Nanobody design against NATD1

The target is protein NATD1 from Bursaphelenchus xylophilus.

Target sequence: MLFQNCLLLVSKALVAKIELITVEMTSRIQHCAKSMQFFVNLKNGQKAVLDYKIKEGNILDMKHTFVPPEGRGQGLAEELVREGFQFAKSNKFQVYPTCSYVQRYAKEIATPEEQSLISKMWNKASL

Starting nanobody, numbered sequentially along the chain: EVQLVESGGGLVQAGGSLRLSCVASGITVSESYMAWYRQPPGNERDWVATIYDDKIYYADSVKGRFTVSRDNAKNTLYLQMNSLEPEDTATYYCWDHFEQIWGQGTLVTVSS

Structure prediction before any mutation:
């Protein structure tokens, strides 16, 4: 039985099956916990990604967001970051928005609930 | 199939000690990103401690009183809880990040 795993590109059938299950269970955002990445596979084989690290045991450091040109204009960066915040909420992480896009998301898009997850360390450092 | 099974909870008087166990199957504890959480009655689940890459981190509320360790031969993660306070009363869960799985939890009740 297949379960949520990191895509190691071991077979085309496994990749297709994982994507199908992920779309049914969540929006189009997939999560590989082993590589610490949220992603969406694009038609050209590239990925839109949000890379994170976990620091200090409970800080989700959102380090890098990238949407290839083919994926732009579809709200993918926003969806990736929103999924990252939902993950942080579910696991009681604080969010540290190292990525400049995530900083903009936090200021311009984030809900009050999402803003409450921003690490106090970030708030003090950003002054 | 990956499973995490906590045990060792019970009733203890304030100032006492307990050791919780989390026995893992389907993963290797020494290679995993694992954590302890707790859920006080009527409250949300709170982070307690994390172990990964030979580093251990603790929430401020338990630092100095709780110790995480593991036994690789038994594939078991431990939480040694000393100087227990009534505020430590909760259901304690172990968690594995890589598999995104929780255990069933073990109840700790600290009486005054």
């Amino acid at each position: 039985m297949l379960f949520q795993n990191c895509l190691l590109l071991v077979s085309k059938a496994l990749v297709a099956k994982i994507e199908l299950i992920t779309v049914e269970m969540t929006s189009r955002i997939q999560h590989c916990a082993k590589s610490m990445q949220f992603f969406v596979n694009l038609k050209n084989g590239q990925k839109a990604v949000l890379d994170y690290k976990i620091k200090e045991g409970n800080i989700l450091d959102m380090k890098h967001t990238f949407v290839p040109p083919e994926g732009r204009g579809q709200g993918l960066a926003e969806e990736l970051v929103r999924e990252g915040f939902q993950f942080a909420k579910s696991n009681k992480f604080q969010v540290y928005p190292t990525c400049s896009y995530v900083q903009r998301y936090a200021k311009e898009i984030a809900t009050p609930e999402e803003q409450s997850l921003i690490s106090k360390m970030w708030n003090k450092a950003s002054l | 199939e990956v499973q995490l099974v906590e045990s060792g909870g019970g009733l203890v008087q304030a100032g006492g000690s307990l050791r919780l166990s989390c026995v893992a199957s389907g993963i290797t504890v020494s290679e995993s990103y694992m954590a302890w959480y707790r859920q006080p009655p009527g409250n949300e689940r709170d982070w307690v401690a994390t172990i990964y890459d030979d580093k251990i981190y603790y929430a401020d509320s338990v630092k100095g009183r709780f110790t995480v360790s593991r036994d690789n031969a038994k594939n078991t993660l431990y939480l040694q809880m000393n100087s227990l306070e009534p505020e430590d009363t909760a259901t304690y869960y172990c968690w594995d990040h890589f598999e995104q799985i929780w255990g069933q939890g073990t109840l700790v009740t600290v009486s005054s």

Nothing here was measured in a laboratory: the structures are computed, and every effect is judged from a prediction.

The first variant changes histidine 97 to threonine and glutamate 99 to glutamine in the binder's CDR3, and is expected to reduce affinity greatly. In the starting design, His97 rests against target Ala33, Tyr52, Ile54 and Phe87, hydrogen bonding to Tyr52 and the Ala33 backbone, while Glu99 only grazes the target. The variant has no reliable pose. Threonine may be too short to replace the ring, though the replacements cannot be judged separately.

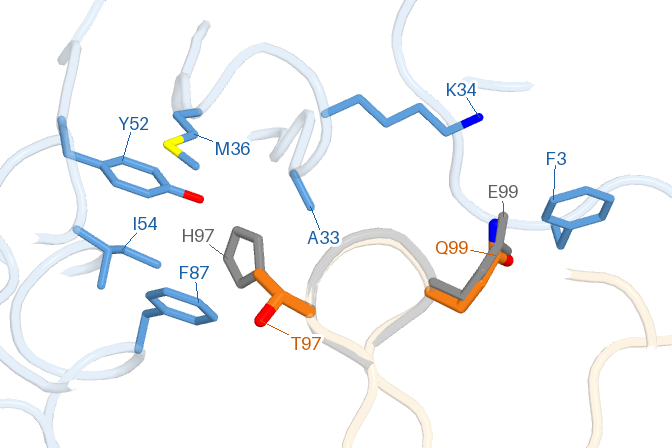
Histidine 97 to threonine and glutamate 99 to glutamine, laid onto the earlier pose near target Ala33, Lys34, Tyr52, Ile54 and Phe87, with old side chains gray, new ones orange and target residues blue. Here and below, any dashes link polar atoms that lie close in one sampled model; the text follows the consensus of the predictions, so the two can differ.

Changing tyrosine 57 to glutamine in CDR2 and glutamine 100 to methionine in CDR3 is predicted to be damaging. Binder Tyr57 lies across the target loop at Glu56 and Gly57. Glutamine keeps the Glu56 contact and hydrogen bonds to the Gly57 backbone, but binder Thr50 stops packing there. Met100 touches target Phe87, where Gln100 also reached Ala33. Either loss of packing could contribute, and the starting design stays.

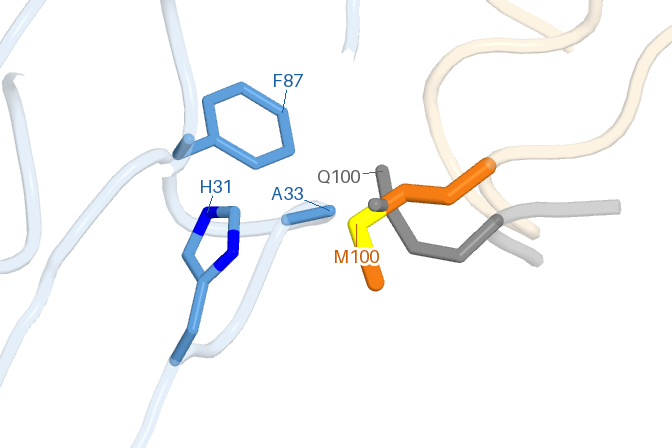
Glutamine 100 to methionine, with target His31, Ala33 and Phe87.

Tryptophan 95 to tyrosine, together with glutamine 100 to methionine, is expected to enhance affinity. At the base of CDR3, Trp95 only brushes target Asn91, whereas tyrosine hydrogen bonds to it. Met100 now lies against target His31 and Ala33, in place of glutamine's contacts with Ala33 and Phe87. The new bond or the more hydrophobic side chain could be responsible. Both replacements enter the best design so far.

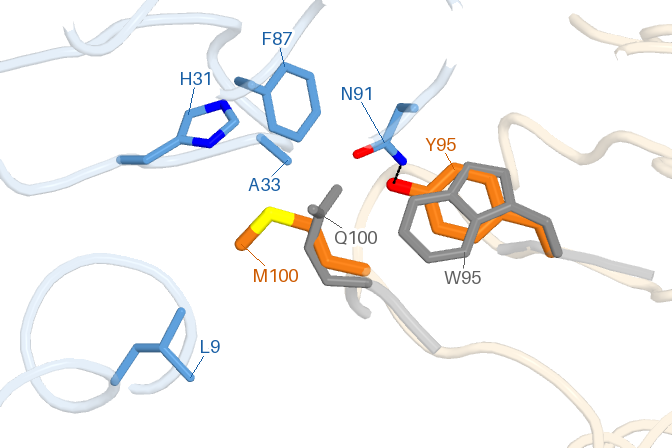
Glutamine 100 to methionine and tryptophan 95 to tyrosine, with target His31, Ala33, Phe87 and Asn91.

The next variant changes tyrosine 33 to leucine in CDR1 and methionine 100 to glutamine, and is predicted to be severely damaging. Binder Tyr33 covers Met36 and Ile54 on the target's strands, and Met100 covers target His31 and Ala33. No dependable pose emerges with both altered, so neither can be singled out, and neither is kept.

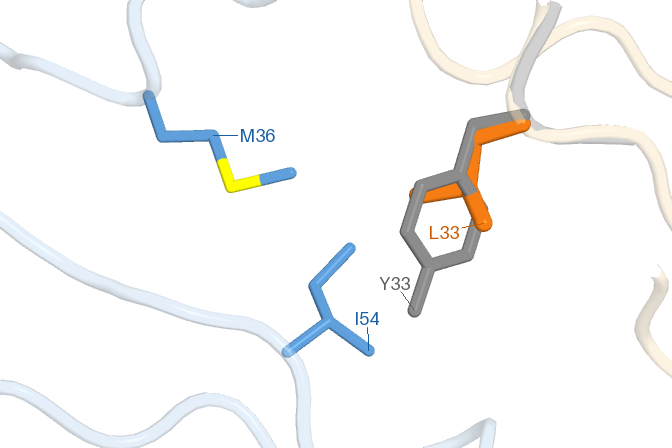
Tyrosine 33 to leucine, laid onto the earlier pose beside target Met36 and Ile54.

With tyrosine 57 to asparagine and phenylalanine 98 to arginine, affinity is expected to fall sharply. The original rings rest on target loops, Tyr57 on Glu56 and Gly57, and CDR3's Phe98 on Lys34. The variant cannot be placed with confidence and is dropped. Asparagine offers less packing surface and arginine would bring a positive charge near a lysine, both plausible liabilities.

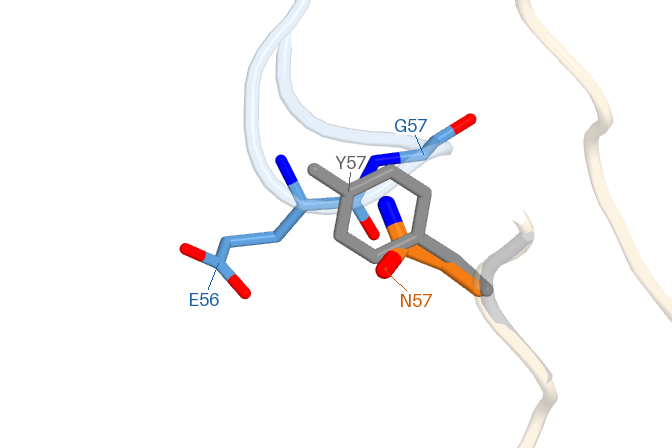
Tyrosine 57 to asparagine, laid onto the earlier pose beside target Glu56 and Gly57.

Methionine 100 to glutamine, made alone, is predicted to be strongly damaging. Glutamine still touches target Ala33 but loses His31. This isolates a contribution from methionine in this design, perhaps because its nonpolar chain sits against the target more comfortably than an amide does. Met100 stays.

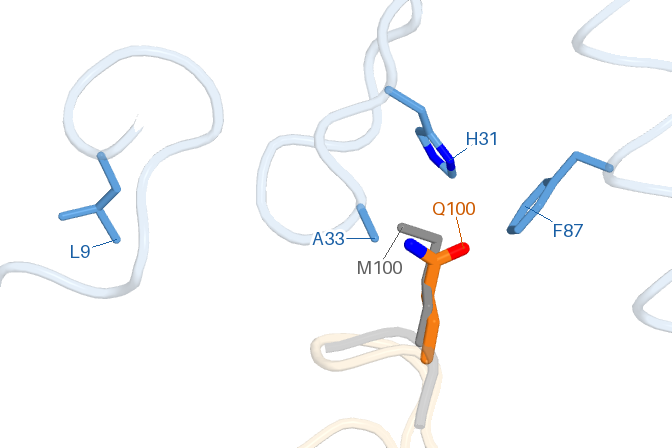
Methionine 100 to glutamine, with target Leu9, His31, Ala33 and Phe87.

Pairing tyrosine 33 to leucine with histidine 97 to phenylalanine is expected to enhance affinity. Leu33 keeps target Ile54 but no longer touches Met36. Phe97 gives up histidine's hydrogen bond to target Tyr52, retains the packing against Ala33, Tyr52, Ile54 and Phe87, and reaches Phe93 too. A nonpolar ring probably suits this largely hydrophobic patch, although leucine's share of the gain is unknown. Both replacements are carried forward.

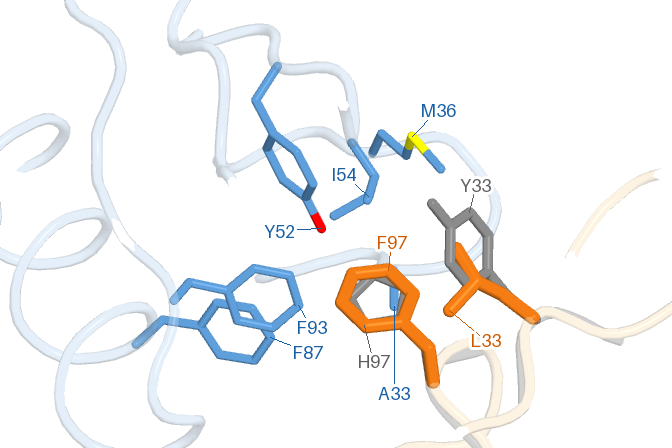
Histidine 97 to phenylalanine and tyrosine 33 to leucine, with target Ala33, Met36, Tyr52, Ile54, Phe87 and Phe93.

On this new background, methionine 100 to glutamine is predicted to be tolerated, with little change either way. Met100 here touches target Ala33 and Phe87, and glutamine keeps only Ala33. The contrast with the earlier result suggests that the interface depends less on position 100 once Leu33 and Phe97 are present. The best design so far retains methionine.

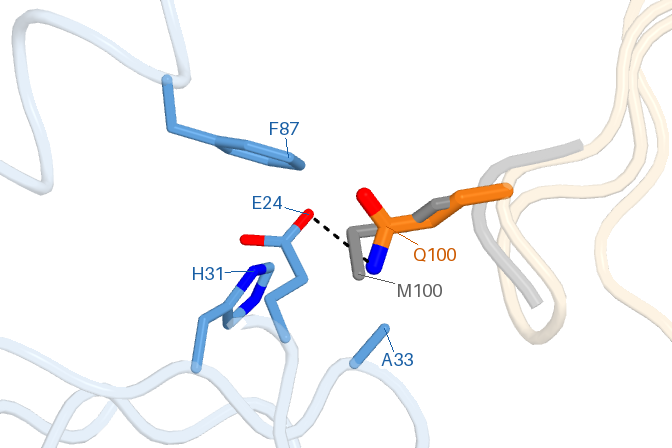
Methionine 100 to glutamine, with target Glu24, His31, Ala33 and Phe87.

Threonine 50 to glutamine in CDR2, combined with phenylalanine 97 to leucine, is expected to reduce affinity substantially. Thr50 packs against target Gly57 and hydrogen bonds to its backbone, while the longer glutamine merely skims Ile54 and Asn58. Leu97 holds target Phe87 and Phe93 but loses Ala33, Tyr52 and Ile54. Binder Phe98 picks up target Ala33 as Met100 leaves it. Both altered sites lose contacts, so either may explain the result, and neither replacement is retained.

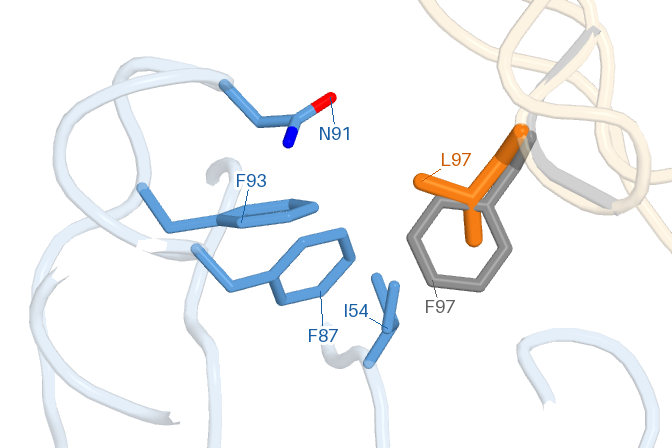
Phenylalanine 97 to leucine, with the old binder laid onto the new pose near target Ile54, Phe87, Asn91 and Phe93.

Changing threonine 28 to isoleucine in CDR1 and methionine 100 to glutamine is predicted to leave affinity about the same. Neither residue at position 28 makes lasting contact with the target, and Gln100 again keeps Ala33 while losing Phe87. Position 28 appears to matter little, and the best design so far is unchanged.

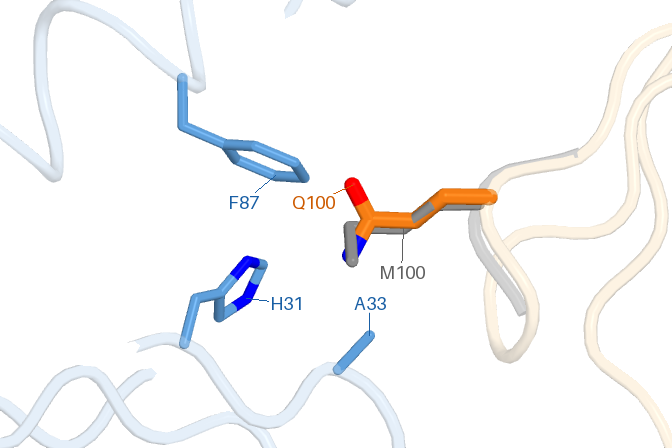
Methionine 100 to glutamine, with target His31, Ala33 and Phe87.

Tyrosine 95 to asparagine is predicted to be advantageous. Tyrosine's hydrogen bond to target Asn91 disappears, and asparagine makes no persistent target contact, so the contacts do not explain the gain. A smaller residue might let CDR3 settle more easily, but that is conjecture. The bond is evidently dispensable in this design, and Asn95 joins the best design so far.

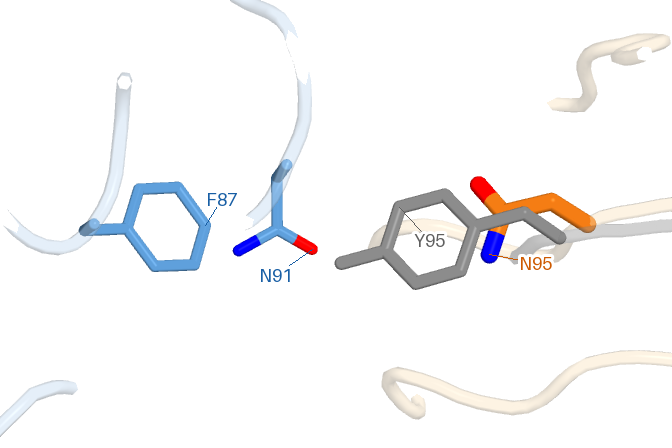
Tyrosine 95 to asparagine, with target Phe87 and Asn91.

A variant with phenylalanine 97 to tyrosine and phenylalanine 98 to tyrosine is expected to reduce affinity. Tyr97 keeps phenylalanine's partners and adds a hydrogen bond to target Tyr52, while Tyr98 still lies on target Lys34. No lost contact accounts for the decline. One possibility is that partly burying a hydroxyl costs more than the new bond repays. Both phenylalanines stay.

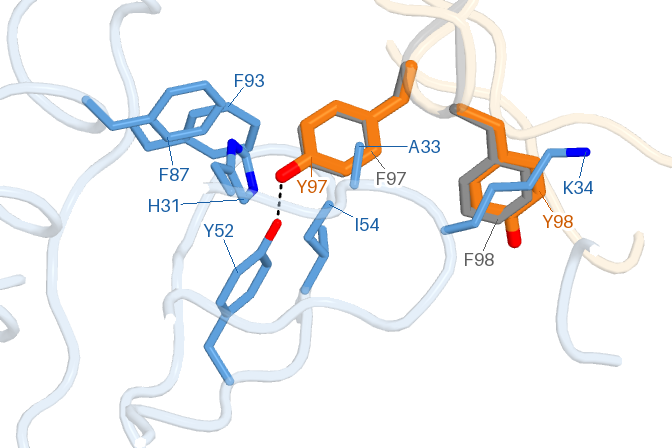
Phenylalanine 97 to tyrosine and phenylalanine 98 to tyrosine, with target Ala33, Lys34, Tyr52, Ile54, Phe87 and Phe93.

Phenylalanine 98 to tryptophan with glutamate 99 to aspartate is predicted to be highly damaging. Trp98 touches target Ala33 as well as Lys34, but binder Met100 loses Ala33. Glu99 forms a salt bridge with Lys34 in the best design so far, and the shorter aspartate makes no steady contact. Crowding by the larger ring, the missing bridge, or both may be responsible. The variant is set aside.

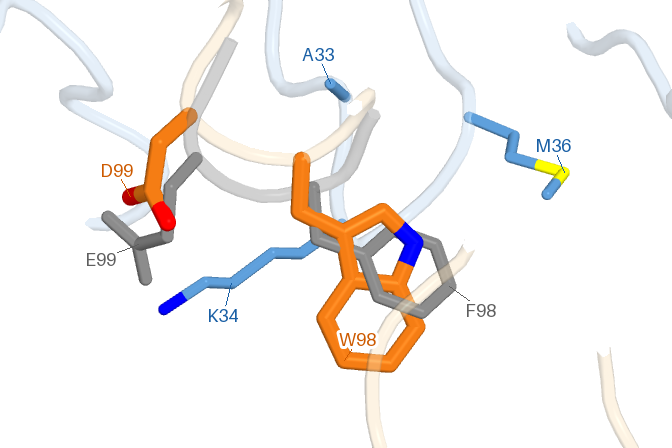
Phenylalanine 98 to tryptophan and glutamate 99 to aspartate, with target Ala33, Lys34 and Met36.

On its own, phenylalanine 98 to methionine is expected to reduce affinity. Methionine still touches target Lys34, so the partner is unchanged and the cause is unclear. Phenylalanine's flat, rigid ring may fit along the lysine's carbon chain better than a flexible side chain does. Phe98 is retained.

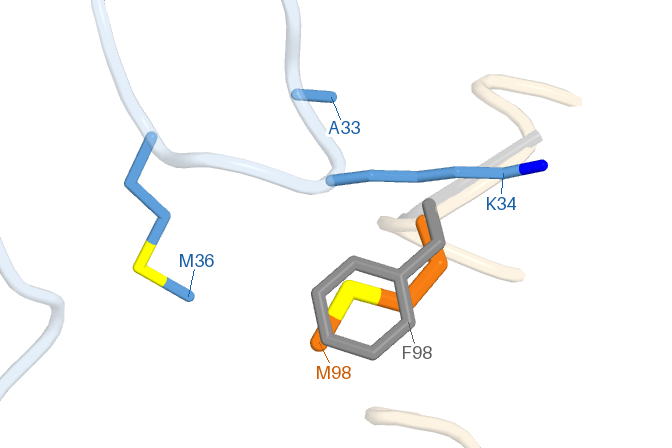
Phenylalanine 98 to methionine, with target Ala33, Lys34 and Met36.

Phenylalanine 97 to methionine is predicted to be damaging. Met97 reaches target Ile54, Phe87 and Phe93 but not Ala33 or Tyr52, and the salt bridge from binder Glu99 to Lys34 is lost. New packing by binder Tyr37 on target Asn91, and by Phe98 on target Ala33, does not compensate. Hydrophobicity alone seems insufficient here without the ring's breadth, and Phe97 remains.

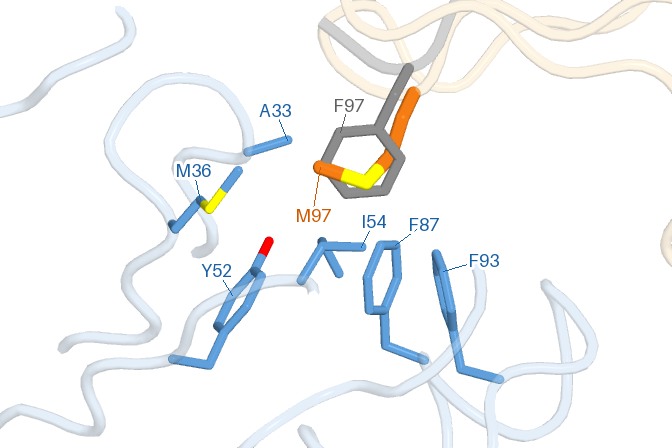
Phenylalanine 97 to methionine, with target Ala33, Tyr52, Ile54, Phe87 and Phe93.

Changing tyrosine 57 to lysine and phenylalanine 98 to valine is expected to reduce affinity drastically. This removes the rings lying on target Glu56 and Gly57 and on Lys34, and no trustworthy pose results. Any attraction between the new lysine and Glu56 is apparently not enough to offset the changes, whose separate effects are unknown. Neither is adopted.

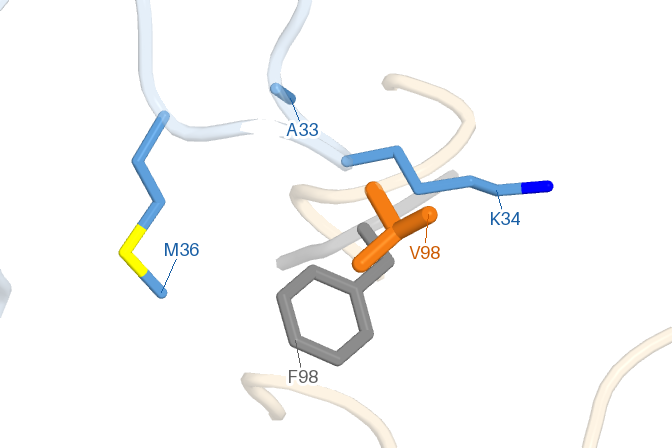
Phenylalanine 98 to valine, laid onto the earlier pose near target Ala33, Lys34 and Met36.

The best design overall differs from the start by Leu33, Asn95, Phe97 and Met100. Its modelled interface is confident, and it is predicted to bind far better than the starting nanobody.

Final sequence: EVQLVESGGGLVQAGGSLRLSCVASGITVSESLMAWYRQPPGNERDWVATIYDDKIYYADSVKGRFTVSRDNAKNTLYLQMNSLEPEDTATYYCNDFFEMIWGQGTLVTVSS

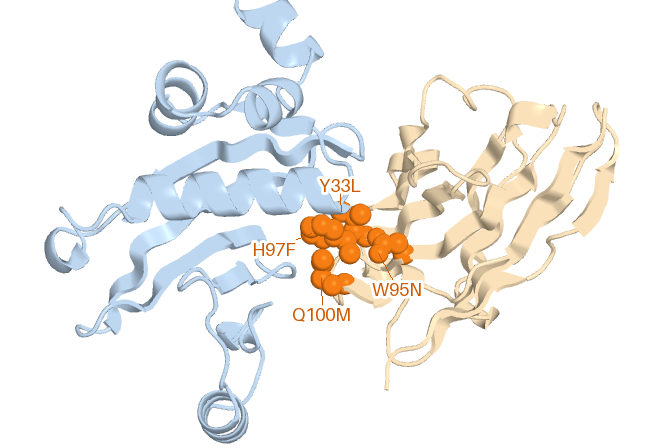
The whole final complex, with the target pale blue, the binder pale orange and side chains that differ from the start as orange spheres.

Against this target, the predictions favor phenylalanine at binder position 97, spanning target Ala33, Tyr52, Ile54, Phe87 and Phe93, with Leu33 also touching Ile54. They favor Phe98 against target Lys34, alongside Glu99, which is long enough to form the salt bridge. Methionine at either 97 or 98 is predicted to be damaging, as is tyrosine at both together. Met100 beside target Ala33 is the safer choice, although glutamine is tolerated once Leu33 and Phe97 are present. At position 95, the small asparagine is preferred to tyrosine.

The predictions also favor keeping binder Thr50 and Tyr57 on the target loop around Gly57, though these were only ever replaced alongside other residues. The framework completes the modelled interface through untested positions: Trp47 packs against target Gly57 and Asn58, Tyr37 and Arg45 hydrogen bond to the backbone of Asn91 and Ser90 respectively, and Glu44 pairs with Lys92. The changes to avoid are those that give up the rings at 57, 97 and 98, or that pursue an extra hydrogen bond at the expense of nonpolar fit.